The target was the epsilon subunit of DNA-directed RNA polymerase from Bacillaceae, with the sequence: MVFKVYYQEDPKNVPVREHTQVIYVEGESEREVRDKIKDFPYNIEYVEAVTGAYYEYEKKNKEDFNVLELG

The starting binder was a nanobody (VHH) of 119 residues: QVQLVESGGGLVQAGGSLRLSCAASGITSRILNSGWYRQAPGKERELVAGIYRFIDSTYYADSVKGRFTISRDNAKNTVYLQMNSLKPEDTAVYYCAALTFGSDSMDYWGQGTQVTVSS

Predicted structure:
Amino acid sequence: MVFKVYYQEDPKNVPVREHTQVIYVEGESEREVRDKIKDFPYNIEYVEAVTGAYYEYEKKNKEDFNVLELG
Amino acid sequence: QVQLVESGGGLVQAGGSLRLSCAASGITSRILNSGWYRQAPGKERELVAGIYRFIDSTYYADSVKGRFTISRDNAKNTVYLQMNSLKPEDTAVYYCAALTFGSDSMDYWGQGTQVTVSS
Repeated sequence: MVFKVYYQEDPKNVPVREHTQVIYVEGESEREVRDKIKDFPYNIEYVEAVTGAYYEYEKKNKEDFNVLELG
Repeated sequence: QVQLVESGGGLVQAGGSLRLSCAASGITSRILNSGWYRQAPGKERELVAGIYRFIDSTYYADSVKGRFTISRDNAKNTVYLQMNSLKPEDTAVYYCAALTFGSDSMDYWGQGTQVTVSS
């Protein structure tokens, strides 16, 4: 399963709305994905599963679409 | 889609206060975060304050810290900016903005409300 992670850089960088960024992470659950990235310097805003038509839409329309497989 | 409508702007003397409101309508359940921006004539738009739906935190630009407070009323789908101790340099058009999550994640902007602070 692929998860879309909305985040901002580490809190020592001022979190600003225009710096909300997205990565796509492969995992079996939201909990597993959060564990995989827990040491990243990210302040996670939201995590959601991306499946079916939603997945195909993101893949087709997002120039930066790249699924991270983090072990 | 989301529609944002600002209100509460106007003319106020230096040292005064104003409270801006940003009422959201449409698919508001998809709003991830909201912010207030301002743009003075001849300047670039700048982020003034931000509030996040799923993180218990707020953001303030250094120029407004201690004077401005952003807050949210989820029942009314409204974000507020309380502006105290206003200065002439706070004069600008203030815009509400919101970022949505999901397949059509995008920024939505209000029409802007003028704030004028006279000495």

The site comprised strand residues of the target (K4, Y6, Q8, N43 to Y46, E48), a stretch of loop and helix from V14 to T20, and the helical residues Y54, Y57 and E58. Numbering runs sequentially along each chain and follows no antibody scheme. All structures and outcomes came from a structure prediction model, and real binding may differ.

In the starting complex, the binder's CDR1 placed L32 against target Y6, E45 and Y46, while N33 hydrogen-bonded to target R17, T20 and E45. CDR2 spanned the target's V14 to V16 loop and its I44 to Y46 strand. CDR3 reached from the strands to target Y54 and Y57, and also contacted R17 and T20. Each variant was built on the running best and compared with it, and all mutations refer to the binder.

With F54R, in CDR2, the modelled interface deteriorated. The phenylalanine had rested against target Y46, whereas the arginine variant could not be placed reliably on the target. A flexible, charged side chain was probably a poor substitute for a nonpolar ring beside this tyrosine.

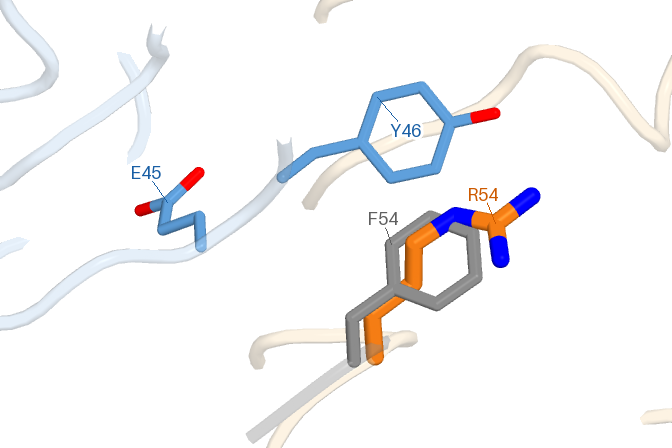
F54R is shown with target E45 and Y46, with the old side chain in gray, the new one in orange and target residues in blue. The close-ups each come from a single predicted structure, whose polar contacts are dashed; the description keeps to bonds found in a majority of the models.

D104L, in CDR3, also made the modelled interface deteriorate. The aspartate had formed a hydrogen bond with target Y57, which a leucine side chain cannot do. That loss may have mattered, although the variant's placement was too uncertain to reveal what the leucine did.

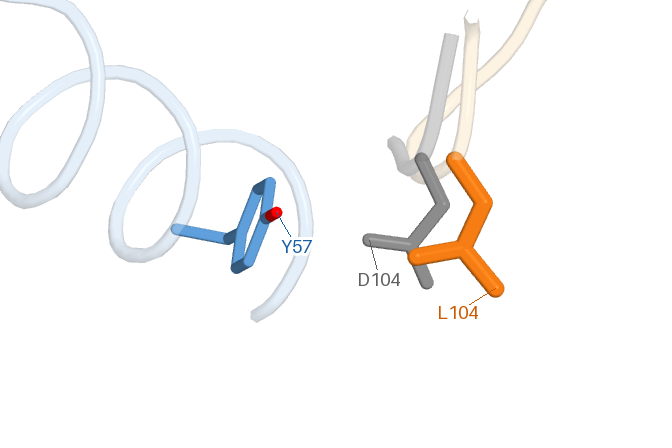
D104L is shown beside target Y57.

The CDR2 mutation Y52A improved the modelled interface. The tyrosine had hydrogen-bonded to the backbone of target P15, while alanine only grazed P15 and E45. Contacts around target R17 were rearranged: binder N33 and Y37 lost hydrogen bonds to it, and binder L99 and W109 came to lie against it. Removing the bulky ring may have let this stretch of the target settle more comfortably. Y52A was carried forward.

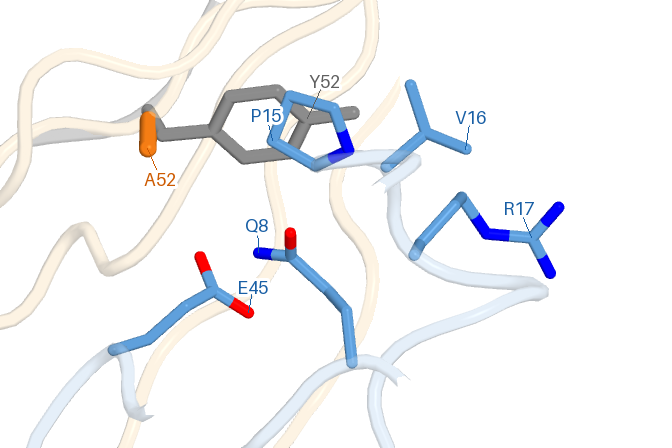
Y52A is shown with target Q8, P15, V16, R17 and E45.

F54Y caused a large deterioration. The mutation only added a hydroxyl to the ring that lay against target Y46, yet no dependable binding mode emerged. Aromatic character was evidently not sufficient, and the position may tolerate polar groups poorly.

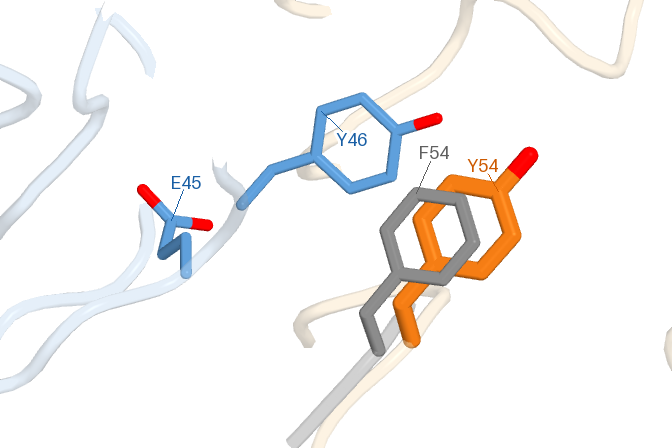
F54Y, laid onto the earlier design's pose, is shown with target E45 and Y46.

When S103P was introduced in CDR3, the modelled interface improved greatly. Serine had touched target Y54 and Y57; proline kept the contact with Y54, and binder N33 gained a close contact with target E45. These modest changes hardly account for the size of the effect. Proline restricts the backbone and offers a nonpolar ring to a tyrosine face, so it may have held the loop in a suitable shape. The running best became Y52A/S103P.

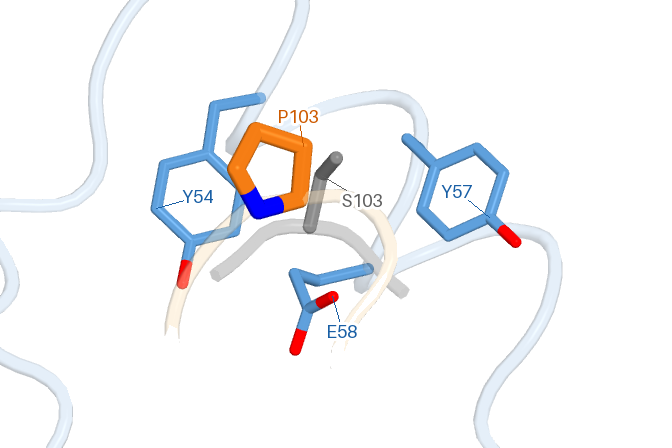
S103P is shown with target Y54, Y57 and E58.

The CDR1 pair L32F/N33L led to a severe deterioration. L32 had sat against target Y6, E45 and Y46. N33 had by now nestled among target P15, V16 and E45, with hydrogen bonds to T20, E45 and the backbone of R17. The variant enlarged the first residue and removed the polar amide of the second, and its position on the target was left unresolved. This variant alone could not apportion the blame.

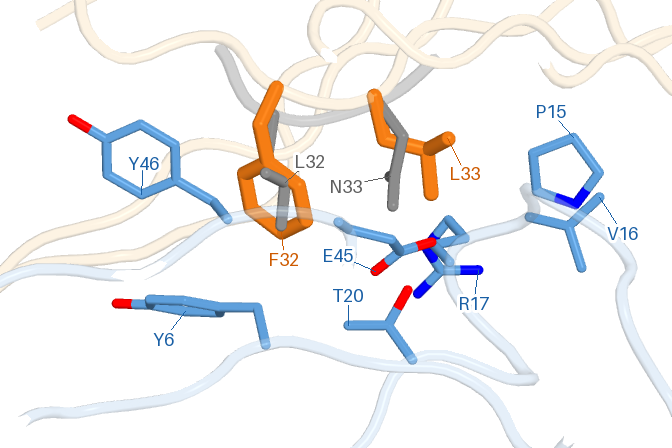
L32F/N33L is shown with target Y6, P15, V16, R17, T20, E45 and Y46.

With D107T, in CDR3, the modelled interface deteriorated sharply. Threonine still touched target R17 and hydrogen-bonded to it, but the aspartate's salt bridge was gone. Binder L99 and W109 also lost their contacts with R17, and N33 its close fit against target E45. The negative charge probably held the arginine where its neighbours could enclose it, a role that a neutral hydroxyl did not fill.

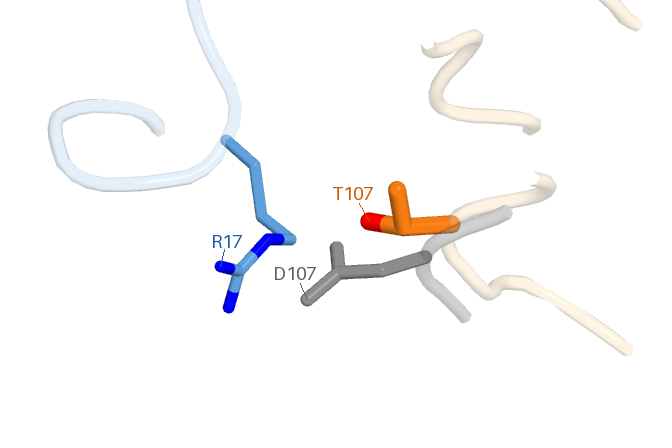
D107T is shown beside target R17.

F101L/S105G, also in CDR3, brought a deterioration. Leucine retained the phenylalanine's contacts with target Y6 and Y46, while glycine gave up the serine's marginal contact with target K4 and Y6. Binder R30 gained a salt bridge to target E48, but the backbone of binder G102 lost its hydrogen bond to that residue. A smaller nonpolar surface or a more flexible loop could have been responsible, and the two mutations were not separated.

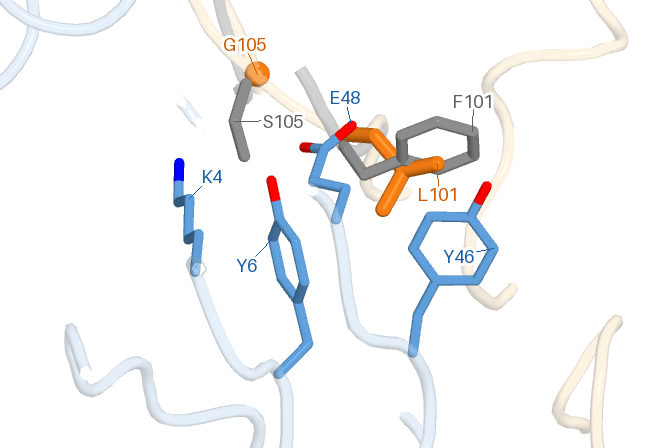
F101L/S105G is shown with target K4, Y6, Y46 and E48.

N33L on its own made the modelled interface deteriorate substantially. Leucine occupied the same place among target P15, V16 and E45, but formed none of the asparagine's hydrogen bonds. Filling the space was therefore not enough, presumably because the surrounding polar groups were left without a partner. This mutation could by itself account for a large loss in L32F/N33L, leaving the effect of L32F unknown.

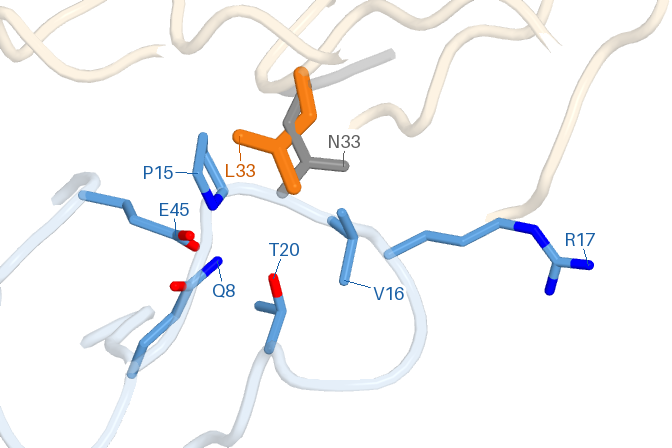
N33L is shown with target Q8, P15, V16, R17, T20 and E45.

A large deterioration also followed N33R. Arginine kept a hydrogen bond to target T20, formed a salt bridge with E45 and reached Q8, to which binder S57 also gained a hydrogen bond. However, it lost the asparagine's contacts with target P15, V16 and the R17 backbone. Binder L32, A52 and W109 also parted from target Y46, P15 and R17, respectively. Together with N33L, this suggested that the position needed a side chain that was both polar and compact.

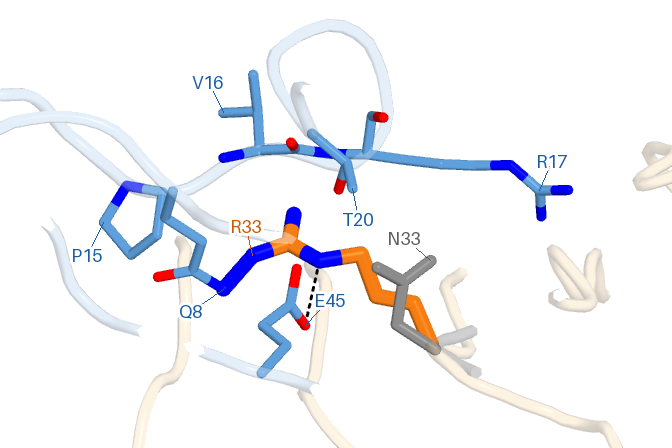
N33R is shown with target Q8, P15, V16, R17, T20 and E45.

With F54L, the modelled interface deteriorated. Leucine still lay against target Y46, so the list of contacts did not explain the result. Considered alongside F54R and F54Y, it suggested a preference for a flat, wholly nonpolar ring, which none of these replacements supplied.

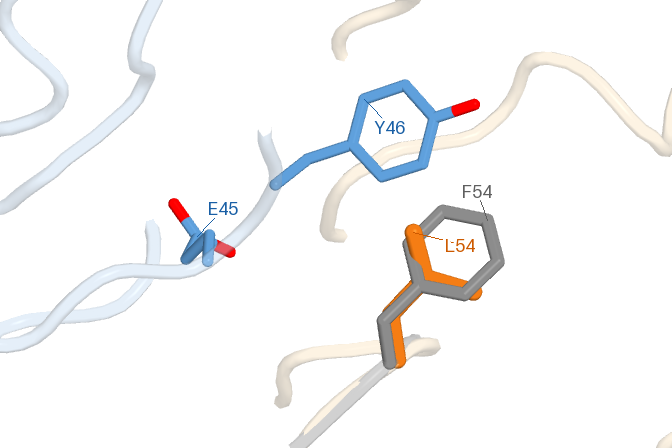
F54L is shown with target E45 and Y46.

G35L, in CDR1, produced a marked deterioration. Glycine had lain just within reach of target V16, whereas leucine brushed E18 and H19, and the binder shifted on the target. Binder I55 gained contacts with target N43 and I44, and binder S57 a hydrogen bond to target Q8, but N33 lost its snug fit against target P15, V16 and E45. There was apparently too little room for a bulky side chain.

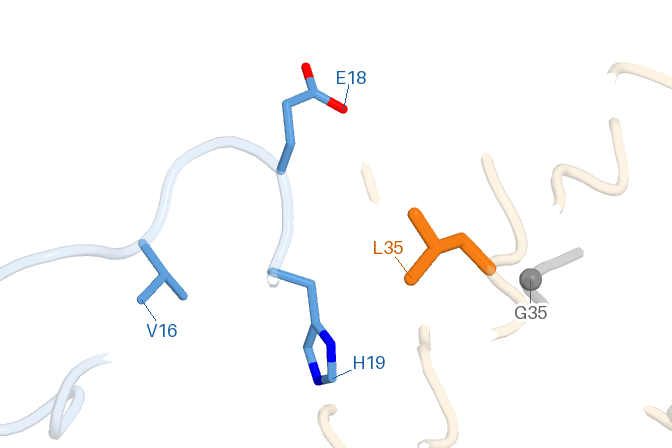
G35L is shown with target V16, E18 and H19.

At the adjacent position, S34K made the modelled interface deteriorate greatly. Serine had only skirted target P15 and V16, and the lysine variant gave no trustworthy arrangement of the complex. Lost contacts offered little explanation, although a long, charged side chain might have disturbed CDR1 next to N33.

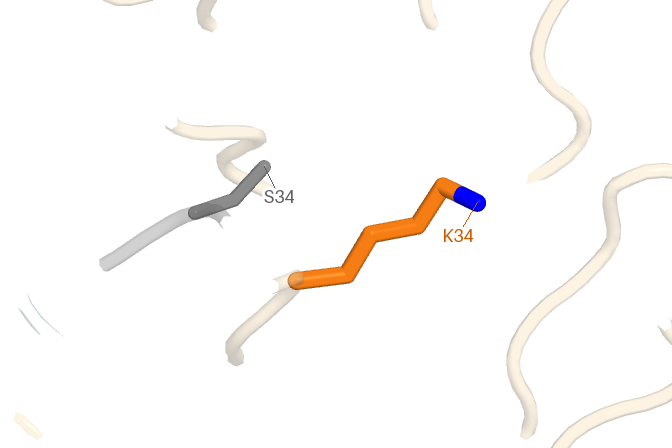
S34K is shown with no target residue near enough to be drawn.

Y59G/M106T improved the modelled interface. In CDR2, the tyrosine had rested on target V14, while glycine made only a glancing contact with V14 and P15. In CDR3, neither methionine nor threonine at position 106 touched the target consistently. Binder L47 gained contact with target V14, and binder I55 with target I44. Removing the ring may have allowed a closer approach, but an indirect contribution from M106T could not be excluded. Both mutations joined the running best.

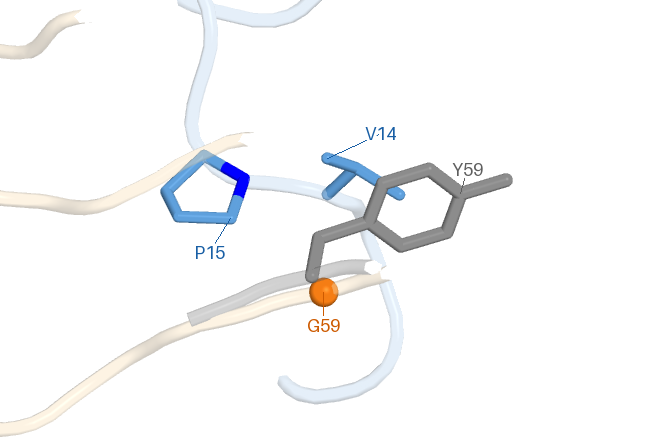
Y59G is shown with target V14 and P15.

With L99G, in CDR3, the deterioration was large. Leucine had lain against target R17 and T20, whereas glycine retained only a faint contact with R17. The mutation probably left a gap beside the arginine, and may also have loosened the base of the loop.

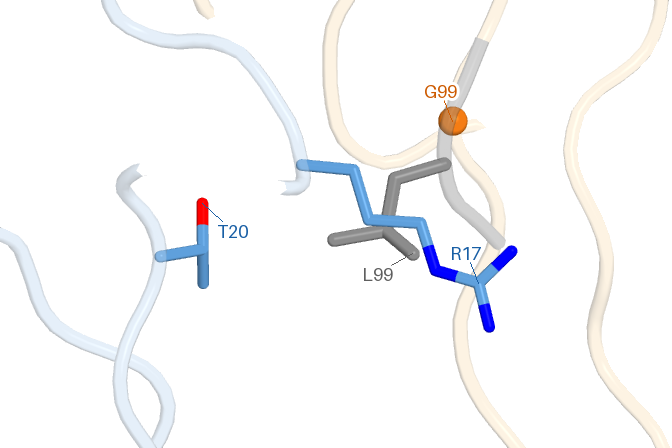
L99G is shown with target R17 and T20.

G59R, in CDR2, made the modelled interface deteriorate severely. Where glycine had skimmed target V14 and P15, arginine hydrogen-bonded to Q8 and touched P11. Meanwhile, binder N33 and A52 lost contact with target P15, and binder L47 with target V14. As tyrosine may have done before it, the large side chain seemed to obstruct the fit against this loop.

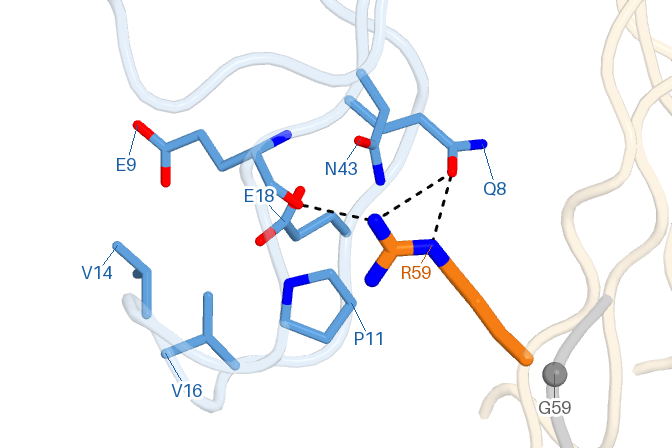
G59R is shown with target Q8, E9, P11, V14, V16, E18 and N43.

The best design overall was Y52A/Y59G/S103P/M106T. Its modelled interface was greatly improved over the start and was predicted with confidence. Its sequence was: QVQLVESGGGLVQAGGSLRLSCAASGITSRILNSGWYRQAPGKERELVAGIARFIDSTGYADSVKGRFTISRDNAKNTVYLQMNSLKPEDTAVYYCAALTFGPDSTDYWGQGTQVTVSS

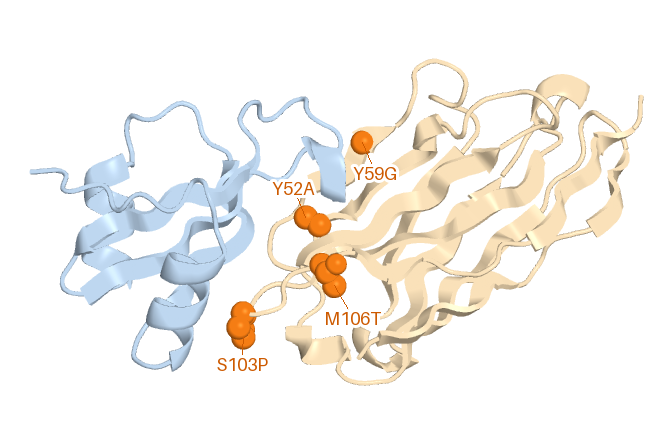
The final complex is shown with the target in pale blue, the binder in pale orange and the side chains that differ from the start as orange spheres.

Taken together, the predictions favored a compact, polar asparagine at binder position 33, bonded to target T20, E45 and the R17 backbone. Around the R17 side chain, they favored the negative charge of binder D107 and the nonpolar bulk of L99, with W109 alongside. Target Y6 and Y46 were covered by binder L32 and F101, and Y46 also by F54, where phenylalanine outperformed every replacement tried. In CDR3, proline at 103 suited target Y54, the G102 backbone bonded to target Y6 and E48, and aspartate at 104 was preferred to leucine.

Facing the target's V14 to V16 loop, the predictions favored small residues: alanine at 52, glycine at 35 and probably glycine at 59. They disfavored bulk at those positions, lysine at 34, and the removal of polarity at 33 or of charge at 107. New hydrogen bonds or salt bridges did not compensate when they came at the expense of the close fit along target V14 to T20.